Mutating a nanobody against the ribonuclease P protein component

The target is the ribonuclease P protein component from unclassified Elusimicrobiota: MTEGLGFGPDARLLDRADFRAVFKEGKKTVGKWLILWHRAGPADRAPRLGLSVSSKVGGAVRRNRLKRLLRETFRLRRAQLAEGLSVVAYPRPGCPWTSRADAERDFLELLKRAGLLRA

The starting nanobody, numbered sequentially along its chain: QVQLQESGGGLVQAGGSLRLSCAASGTDIDIFAMGWYRQAPGKEREFVATILPVGITEYADSVKGRFTISRDNAKNTVYLQMNSLKPEDTAVYYCAVNLSYSYSYSEDDYYWGQGTQVTVSS

Predicted complex (target, then binder):
């Protein structure tokens, strides 16, 4: 069972087939503290997020905090993401984030580098 | 440098069970697809099972319901639990890691273990 399958009434999460497609057919963009796997999709579909948070980042409290930081960042930036995007976010072991601003900086850096922000 | 070491093969009677292990070093396995393949004498290597990041699994039709792939990220090890074994499962079993998720499924970044023999007697 993957953590991160839910963030409110809208079903903006990747389903199991979408996770598979992102990992098997998509691209990987690697940063110091964050990895994004990502895949293009239909232009009329809103962007969707999956989370992959390893037990290597810490216990349940730490993992849930990192998930919350990433979900909130995604929610606030969703309108700026390429249409149809499926993205899986993986905070790397040792990730030092203590605030949403930390997560946002690393997330935006990778999105810009991968060309995943709308003009 | 990635190294994969398989173990757990052997001789087993039909209907029996074995668990194969694949210990990885040189990389953390939780960010890559890991898998098991097998090769019987005179045949090409064939897909058996894969486990993706986040724990999503897939199986060849011939082993569904009988084999289970799993991983222990703390031990950097992937397992294949093989139940209800049949003589047709006799093969050398190889562990593999797909090191690239960037550009489609290219074998350029696949790394293979040395293999472990499984022999199922009738």
């Amino acid at each position: 069972m993957t953590e991160g399958l839910g963030f409110g009434p809208d079903a903006r999460l990747l389903d199991r087939a979408d996770f598979r497609a992102v990992f098997k057919e998509g691209k990987k963009t690697v940063g110091k503290w964050l990895i994004l796997w990502h895949r293009a999709g239909p232009a009329d579909r809103a962007p969707r997020l999956g989370l992959s948070v390893s037990s290597k980042v810490g216990g349940a409290v730490r993992r849930n905090r990192l998930k919350r930081l990433l979900r909130e960042t995604f929610r606030l930036r969703r309108a700026q993401l390429a249409e149809g995007l499926s993205v899986v976010a993986y905070p790397r072991p040792g990730c030092p984030w203590t605030s949403r601003a930390d997560a946002e900086r690393d997330f935006l850096e990778l999105l810009k580098r991968a060309g995943l922000l709308r003009a | 440098q990635v190294q994969l070491q398989e173990s757990g093969g052997g001789l087993v009677q039909a209907g029996g069970s074995l668990r194969l292990s694949c210990a990885a070093s040189g990389t953390d396995i939780d960010i890559f697809a890991m898998g098991w393949y097998r090769q019987a004498p005179g045949k090409e290597r064939e897909f058996v099972a894969t486990i993706l990041p986040v724990g999503i699994t897939e199986y060849a039709d011939s082993v569904k319901g009988r084999f289970t792939i799993s991983r222990d990220n703390a031990k950097n090890t992937v397992y294949l639990q093989m139940n209800s074994l049949k003589p047709e499962d006799t093969a050398v079993y190889y562990c593999a890691v797909n090191l690239s998720y960037s550009y489609s499924y290219s074998e350029d970044d696949y790394y293979w273990g040395q293999g472990t023999q499984v022999t199922v007697s009738s």

All structures and binding outcomes here are computed, not measured.

The starting nanobody is the first reference. Its Pro53 rests on target Phe23, Val54 on target Phe19, Phe23 and Ser52, and Tyr105 on target Lys24, while Ser102 grazes target Gly26 and Lys27. Are Pro53 to Val, Val54 to Thr, Ser102 to Asn and Tyr105 to Asp likely to make it stickier?

Prediction: No, likely less sticky, so the reference stays. The variant has no reliable pose, though a polar threonine may suit the target's phenylalanines poorly.

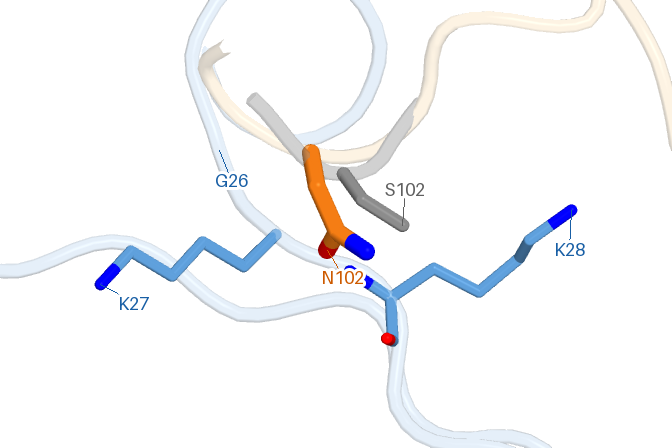
Ser102 to Asn, overlaid on the reference pose near target Gly26, Lys27 and Lys28, with the old side chain gray, the new one orange and target residues blue. Here and below, any dashes link polar atoms that lie close in one sampled model; a bond that most other predictions lack is treated as absent in the text.

Binder Asp30 hydrogen-bonds to target Ser54 and Tyr90, Ile31 lies against target Trp37 and Tyr90, Pro53 against target Phe23, and Tyr101 against target Phe23, Lys28 and Trp37. Which way do Asp30 to Glu, Ile31 to Pro, Pro53 to Leu and Tyr101 to Glu shift affinity?

Prediction: Upward; affinity likely rises, and this variant becomes the reference. Glu30 keeps the bond to target Ser54, Pro31 meets target Ile35 and Tyr90, and Leu53 spans target Phe23, Trp37, Ser52 and Tyr90. Glu101 forms a salt bridge with target Arg113. Fuller coverage of the aromatic surface may help, but no mutation can be credited alone.

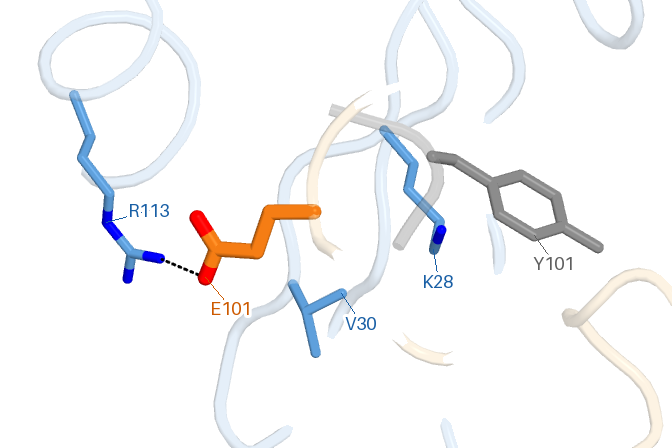
Tyr101 to Glu near target Lys28, Val30 and Arg113, with the old binder overlaid on the new pose.

Binder Asp28 pairs with target Lys56, hydrogen-bonds to target Tyr90 and touches target Pro93. The backbones of binder Gly55 and Ser100 bond to target Arg16 and Lys28 respectively, and binder Asn98 brushes that lysine. With Asp28 to Tyr, Gly55 to Trp, Asn98 to Glu and Ser100 to Asp, the binder falls short of the reference: true or false?

Prediction: True, it likely binds far less well, and the reference stands. No dependable pose emerges. Losing the salt bridge and crowding a glycine site are both plausible costs.

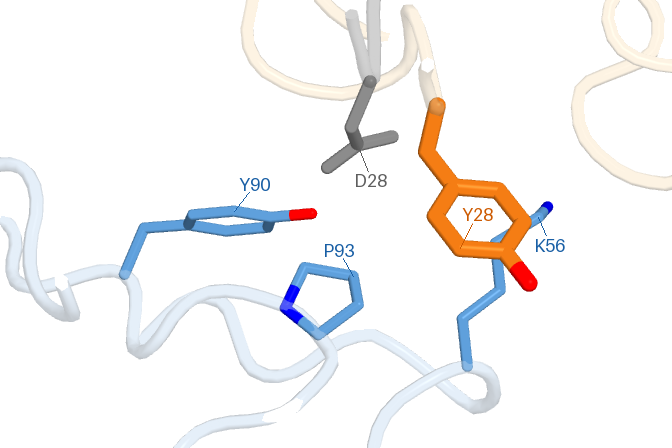
Asp28 to Tyr near target Lys56, Tyr90 and Pro93.

Binder Ser100 bonds through its backbone to target Lys28, and Glu101 contacts target Val30 and Arg113. What happens to binding with Ser100 to Gly and Glu101 to Thr?

Prediction: Binding probably improves, and both mutations carry forward. Gly100 keeps its bond, Thr101 trades the salt bridge for a backbone-to-backbone bond with target Lys28, and binder Tyr105 bonds to target Lys24. Glycine's flexibility may let CDR3, the third binding loop, settle against the target strand.

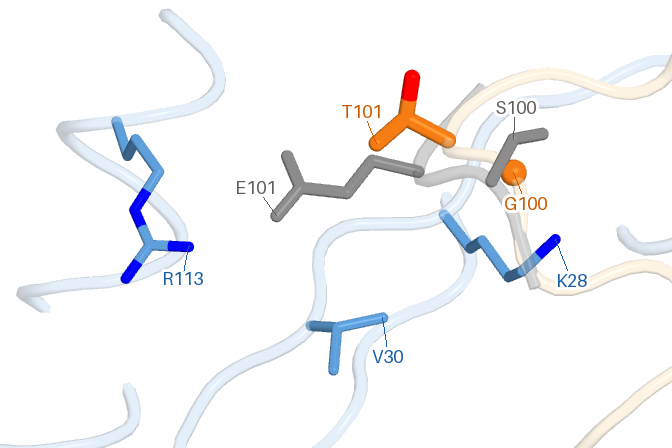
Glu101 to Thr and Ser100 to Gly near target Lys28, Val30 and Arg113.

Binder Pro31 sits against target Ile35, Trp37 and Tyr90, while Tyr103 skims target Phe23, Lys24 and Gly26. Are Pro31 to Glu and Tyr103 to Lys likely to make the binder stickier?

Prediction: No, likely much less sticky; the reference is kept. Glu31 pairs with target Arg92 but leaves target Trp37, and Lys103 meets target Lys27. Binder Asp28 and Gly100 lose hydrogen bonds. The new salt bridge may not repay putting charge on a hydrophobic patch.

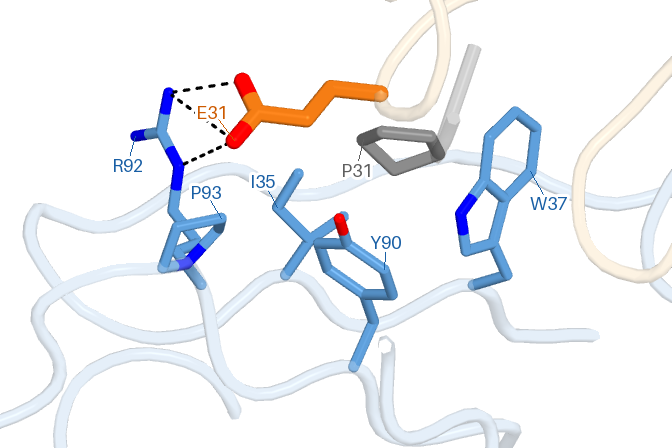
Pro31 to Glu near target Ile35, Trp37, Tyr90, Arg92 and Pro93.

Binder Phe32 leans on target Lys28 and Ile35, and Tyr103 still only skims the target. In which direction do Phe32 to Tyr and Tyr103 to Leu move affinity?

Prediction: Downward; affinity likely drops, and neither is kept. Tyr32 holds the same partners, but Leu103 has no lasting contact and binder Tyr105 loses its bond to target Lys24. The binder's Tyr103 may help shape the loop.

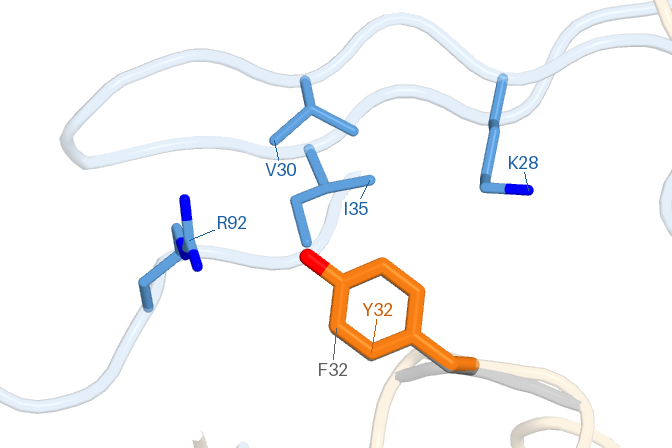
Phe32 to Tyr near target Lys28, Val30, Ile35 and Arg92.

Binder Leu53 covers target Phe23, Trp37, Ser52 and Tyr90, and Ile56 covers target Phe19, Arg20 and Phe23. Binder Tyr103 makes glancing contact, and Tyr105 bonds to target Lys24. True or false: Leu53 to Phe, Ile56 to Leu, Tyr103 to Trp and Tyr105 to Leu leave it binding less well?

Prediction: True, likely far less well, so the reference holds. Phe53 keeps its partners and Trp103 stays marginal, but Leu56 retains only target Arg20 and Leu105 loses touch. Isoleucine's shape may fit the target's phenylalanines better.

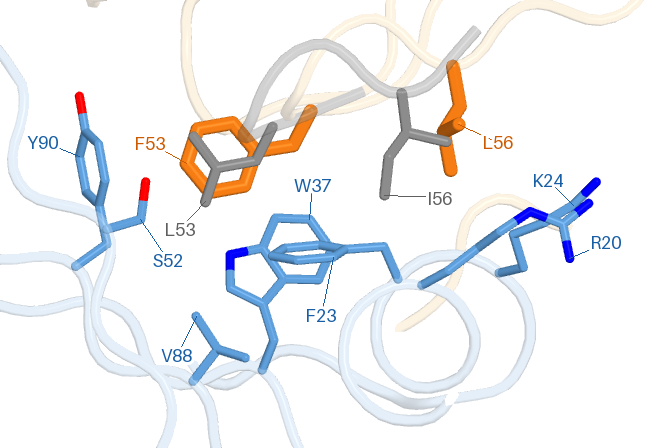
Leu53 to Phe and Ile56 to Leu near target Arg20, Phe23, Lys24, Trp37, Ser52, Val88 and Tyr90.

Binder Ile56 lies on the target helix at Phe19, Arg20 and Phe23, and the Thr57 backbone bonds to that arginine. Binder Leu99 grazes target Lys28, to which Gly100 bonds. What follows from Ile56 to Asp, Thr57 to Gly, Leu99 to Pro and Gly100 to Ala?

Prediction: Binding probably deteriorates sharply, and the variant is dropped. Ala100 keeps the bond and Pro99 stays peripheral, but Asp56 and Gly57 disengage. Aspartate probably cannot replace a hydrophobic contact with the helix.

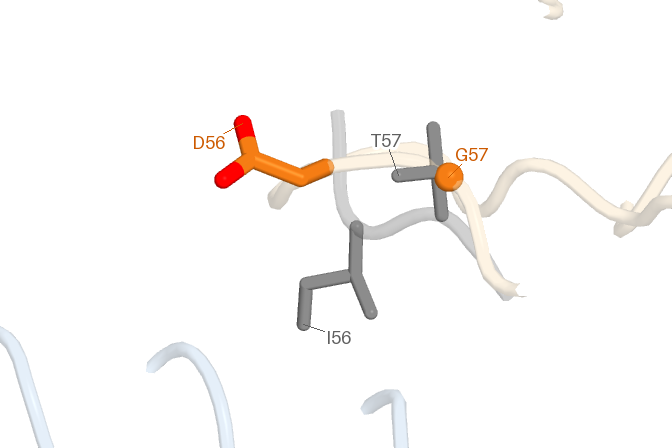
Ile56 to Asp and Thr57 to Gly, with the old binder overlaid on the new pose and no target residue near enough to draw.

Along that helix, binder Leu52 touches target Phe23 and Lys24, Gly55 bonds to target Arg16, and Ile56 lies alongside. Binder Ser102 brushes target Lys27. Should Leu52 to Val, Gly55 to Lys, Ile56 to Pro and Ser102 to Thr make the binder stickier?

Prediction: No, likely much less sticky, leaving the reference in place. No pose is trustworthy. Proline could distort CDR2, and lysine adds positive charge near the target's arginines.

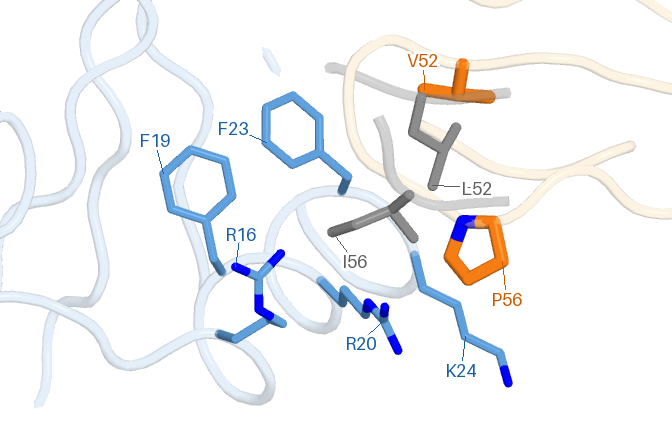
Ile56 to Pro and Leu52 to Val near target Arg16, Phe19, Arg20, Phe23 and Lys24.

Binder Val54 touches target Phe19 and Phe23 and bonds through its backbone to target Arg16, while Ser102 just reaches target Lys27. Which way does affinity go with Val54 to Leu and Ser102 to Arg?

Prediction: Upward; affinity likely rises, giving a new reference. Leu54 gives up the backbone bond but reaches target Ser52 as well as the phenylalanines. Arg102 lies against target Lys27 despite their like charges. Better filling by leucine is a plausible, though unisolated, cause.

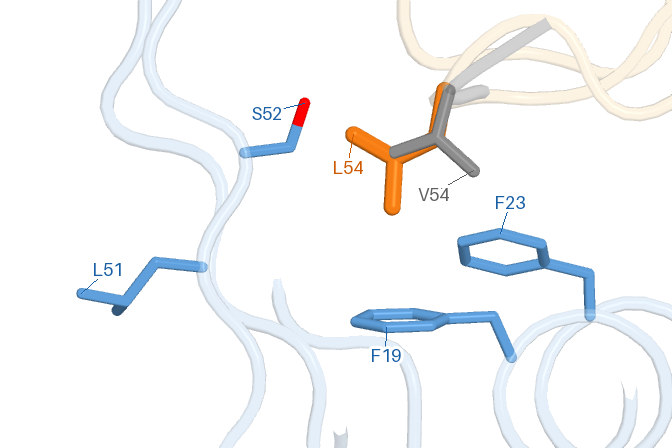
Val54 to Leu near target Phe19, Phe23, Leu51 and Ser52.

Binder Leu54 now nestles against target Phe19, Phe23 and Ser52, and Asn98 grazes target Lys28. With Leu54 to Tyr and Asn98 to Arg, the binder no longer matches the reference: true or false?

Prediction: True, it likely binds far less well and is set aside. The pose shifts, Tyr54 misses target Ser52, and binder Leu53 and Ile56 lose contacts. The larger ring may displace CDR2, or Arg98, still near target Lys28, may be repelled.

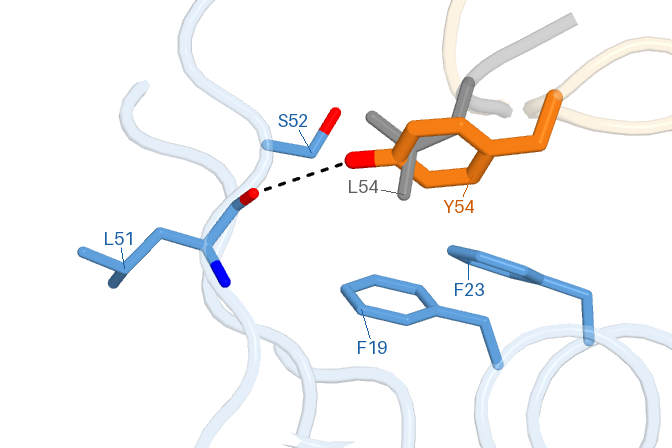
Leu54 to Tyr near target Phe19, Phe23, Leu51 and Ser52.

Binder Leu54 has those same neighbors, and Arg102 rests on target Lys27. What happens when Leu54 to Tyr comes with Arg102 to Tyr?

Prediction: Binding probably deteriorates, so the reference remains. Tyr54 keeps leucine's partners and adds bonds to target Arg16 and Leu51, while Tyr102 still meets target Lys27. However, binder Ile56 leaves target Phe23 and Pro31 leaves target Trp37. Both Tyr54 variants suggest that the ring unsettles other contacts.

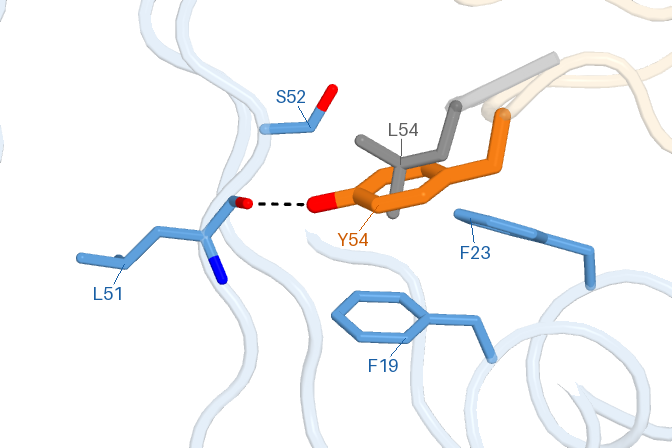
Leu54 to Tyr in this variant, beside target Phe19, Phe23, Leu51 and Ser52.

Binder Gly100 bonds to target Lys28, and Tyr103 now rests on target Lys24. Are Gly100 to Ser and Tyr103 to Leu likely to make the binder stickier?

Prediction: No, likely less sticky; neither carries forward. Leu103 moves to target Lys27, Lys28 and Thr29, and binder positions 100 and 101 lose their backbone bonds to that Lys28. Serine made its bond in earlier designs, so the combination may be what shifts the loop.

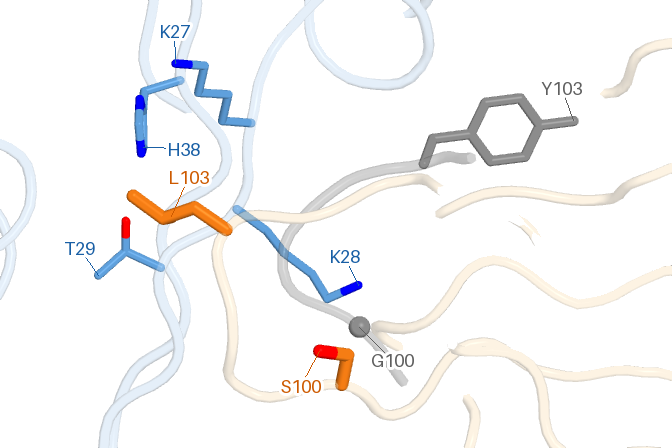
Tyr103 to Leu and Gly100 to Ser near target Lys27, Lys28, Thr29 and His38, with the old binder overlaid on the new pose.

Binder Pro31 fits against target Ile35, Trp37 and Tyr90, and Gly100 bonds to target Lys28. In which direction do Pro31 to Phe and Gly100 to Arg shift affinity?

Prediction: Downward; affinity likely drops steeply, and the reference stays. The pose is too uncertain to read, but either bulky side chain could crowd its site.

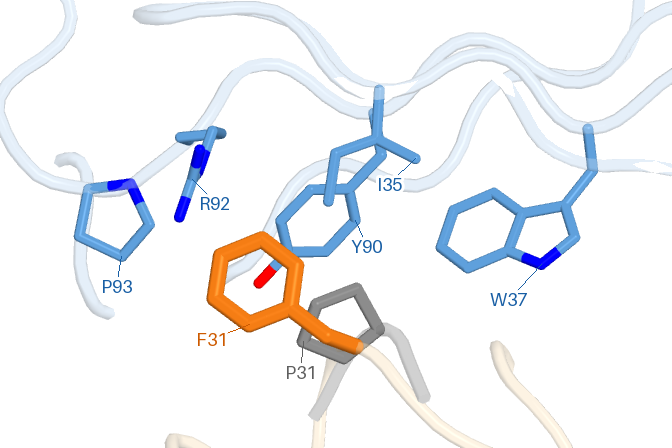
Pro31 to Phe near target Ile35, Trp37, Tyr90, Arg92 and Pro93.

Binder Leu53 contacts target Phe23, Trp37, Ser52 and Tyr90, while Leu99 brushes target Lys28. True or false: Leu53 to Phe with Leu99 to Phe weakens binding?

Prediction: True, it likely binds less well and is not kept. Both phenylalanines keep the old partners, yet binder Leu54, Ile56 and Thr57 each lose a contact. As may be true of the earlier Phe53 variant, the ring could be nudging CDR2 off the helix.

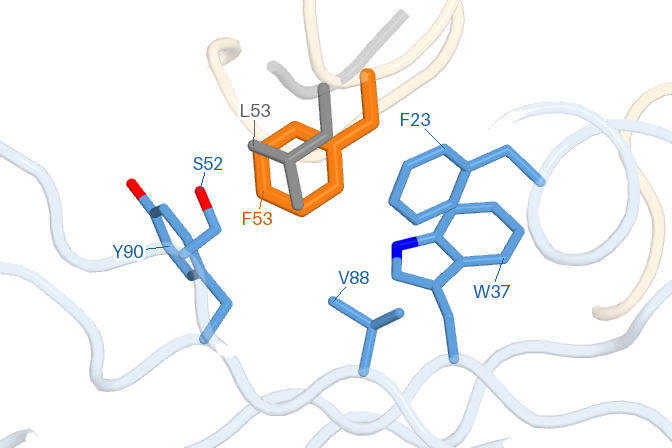
Leu53 to Phe near target Phe23, Trp37, Ser52, Val88 and Tyr90.

Binder Phe32 touches target Lys28 and Ile35, and Ala33 has no regular partner. Binder Glu58 pairs with target Arg20 and Lys24, and Thr101 bonds backbone to backbone with target Lys28. What becomes of binding with Phe32 to Asn, Ala33 to Pro, Glu58 to Asp and Thr101 to Glu?

Prediction: Binding probably improves, and this variant becomes the reference. Asn32 hydrogen-bonds to target Lys28, Asp58 pairs only with target Lys24, and Glu101 keeps the backbone bond. Pro33 takes over packing on target Trp37 from binder Pro31 and Leu53. Binder Pro31 now bonds to that tryptophan through its backbone, and Glu30 pairs with target Lys56. A better-seated CDR1 may explain the gain, though no mutation is isolated.

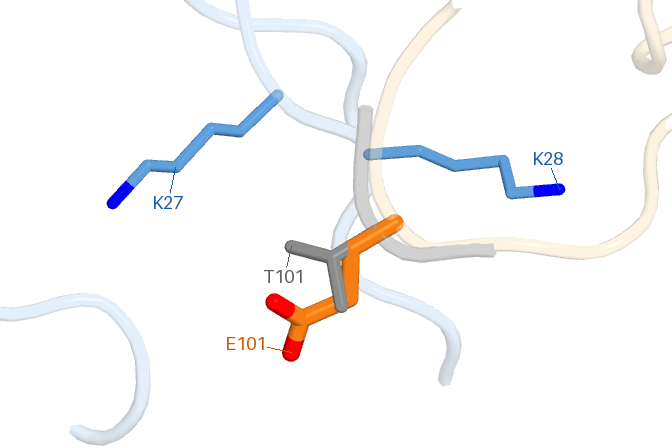
Thr101 to Glu near target Lys27 and Lys28.

This design is the best overall, predicted to bind far better than the start: QVQLQESGGGLVQAGGSLRLSCAASGTDIEPNPMGWYRQAPGKEREFVATILLLGITDYADSVKGRFTISRDNAKNTVYLQMNSLKPEDTAVYYCAVNLGERYSYSEDDYYWGQGTQVTVSS

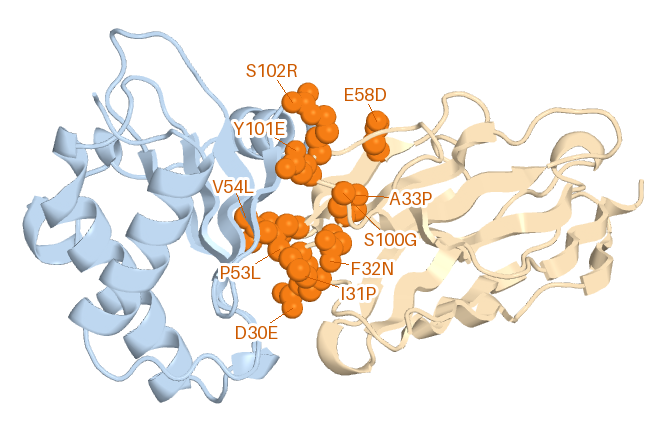
The final complex, with the target pale blue, the binder pale orange and side chains that differ from the start as orange spheres.

The predictions favor medium-sized hydrophobic side chains in CDR2, namely leucines at binder positions 52 to 54 and isoleucine at 56, gathered around target Phe19 and Phe23. In CDR1, they favor compact prolines at 31 and 33 against target Ile35, Trp37 and Tyr90. Acidic binder residues meet the surrounding positive charges, with Asp28 and Glu30 at target Lys56 and Asp58 at target Lys24. Target Lys28 takes hydrogen bonds from binder Asn32 and the backbones of Gly100 and Glu101, while binder Tyr103 rests on target Lys24.

The predictions disfavor variants with aromatic rings at binder positions 53 or 54, charge or bulk at 31, or replacements for Gly55, Ile56 or Tyr103. Because mutations always came in groups, these preferences are inferences.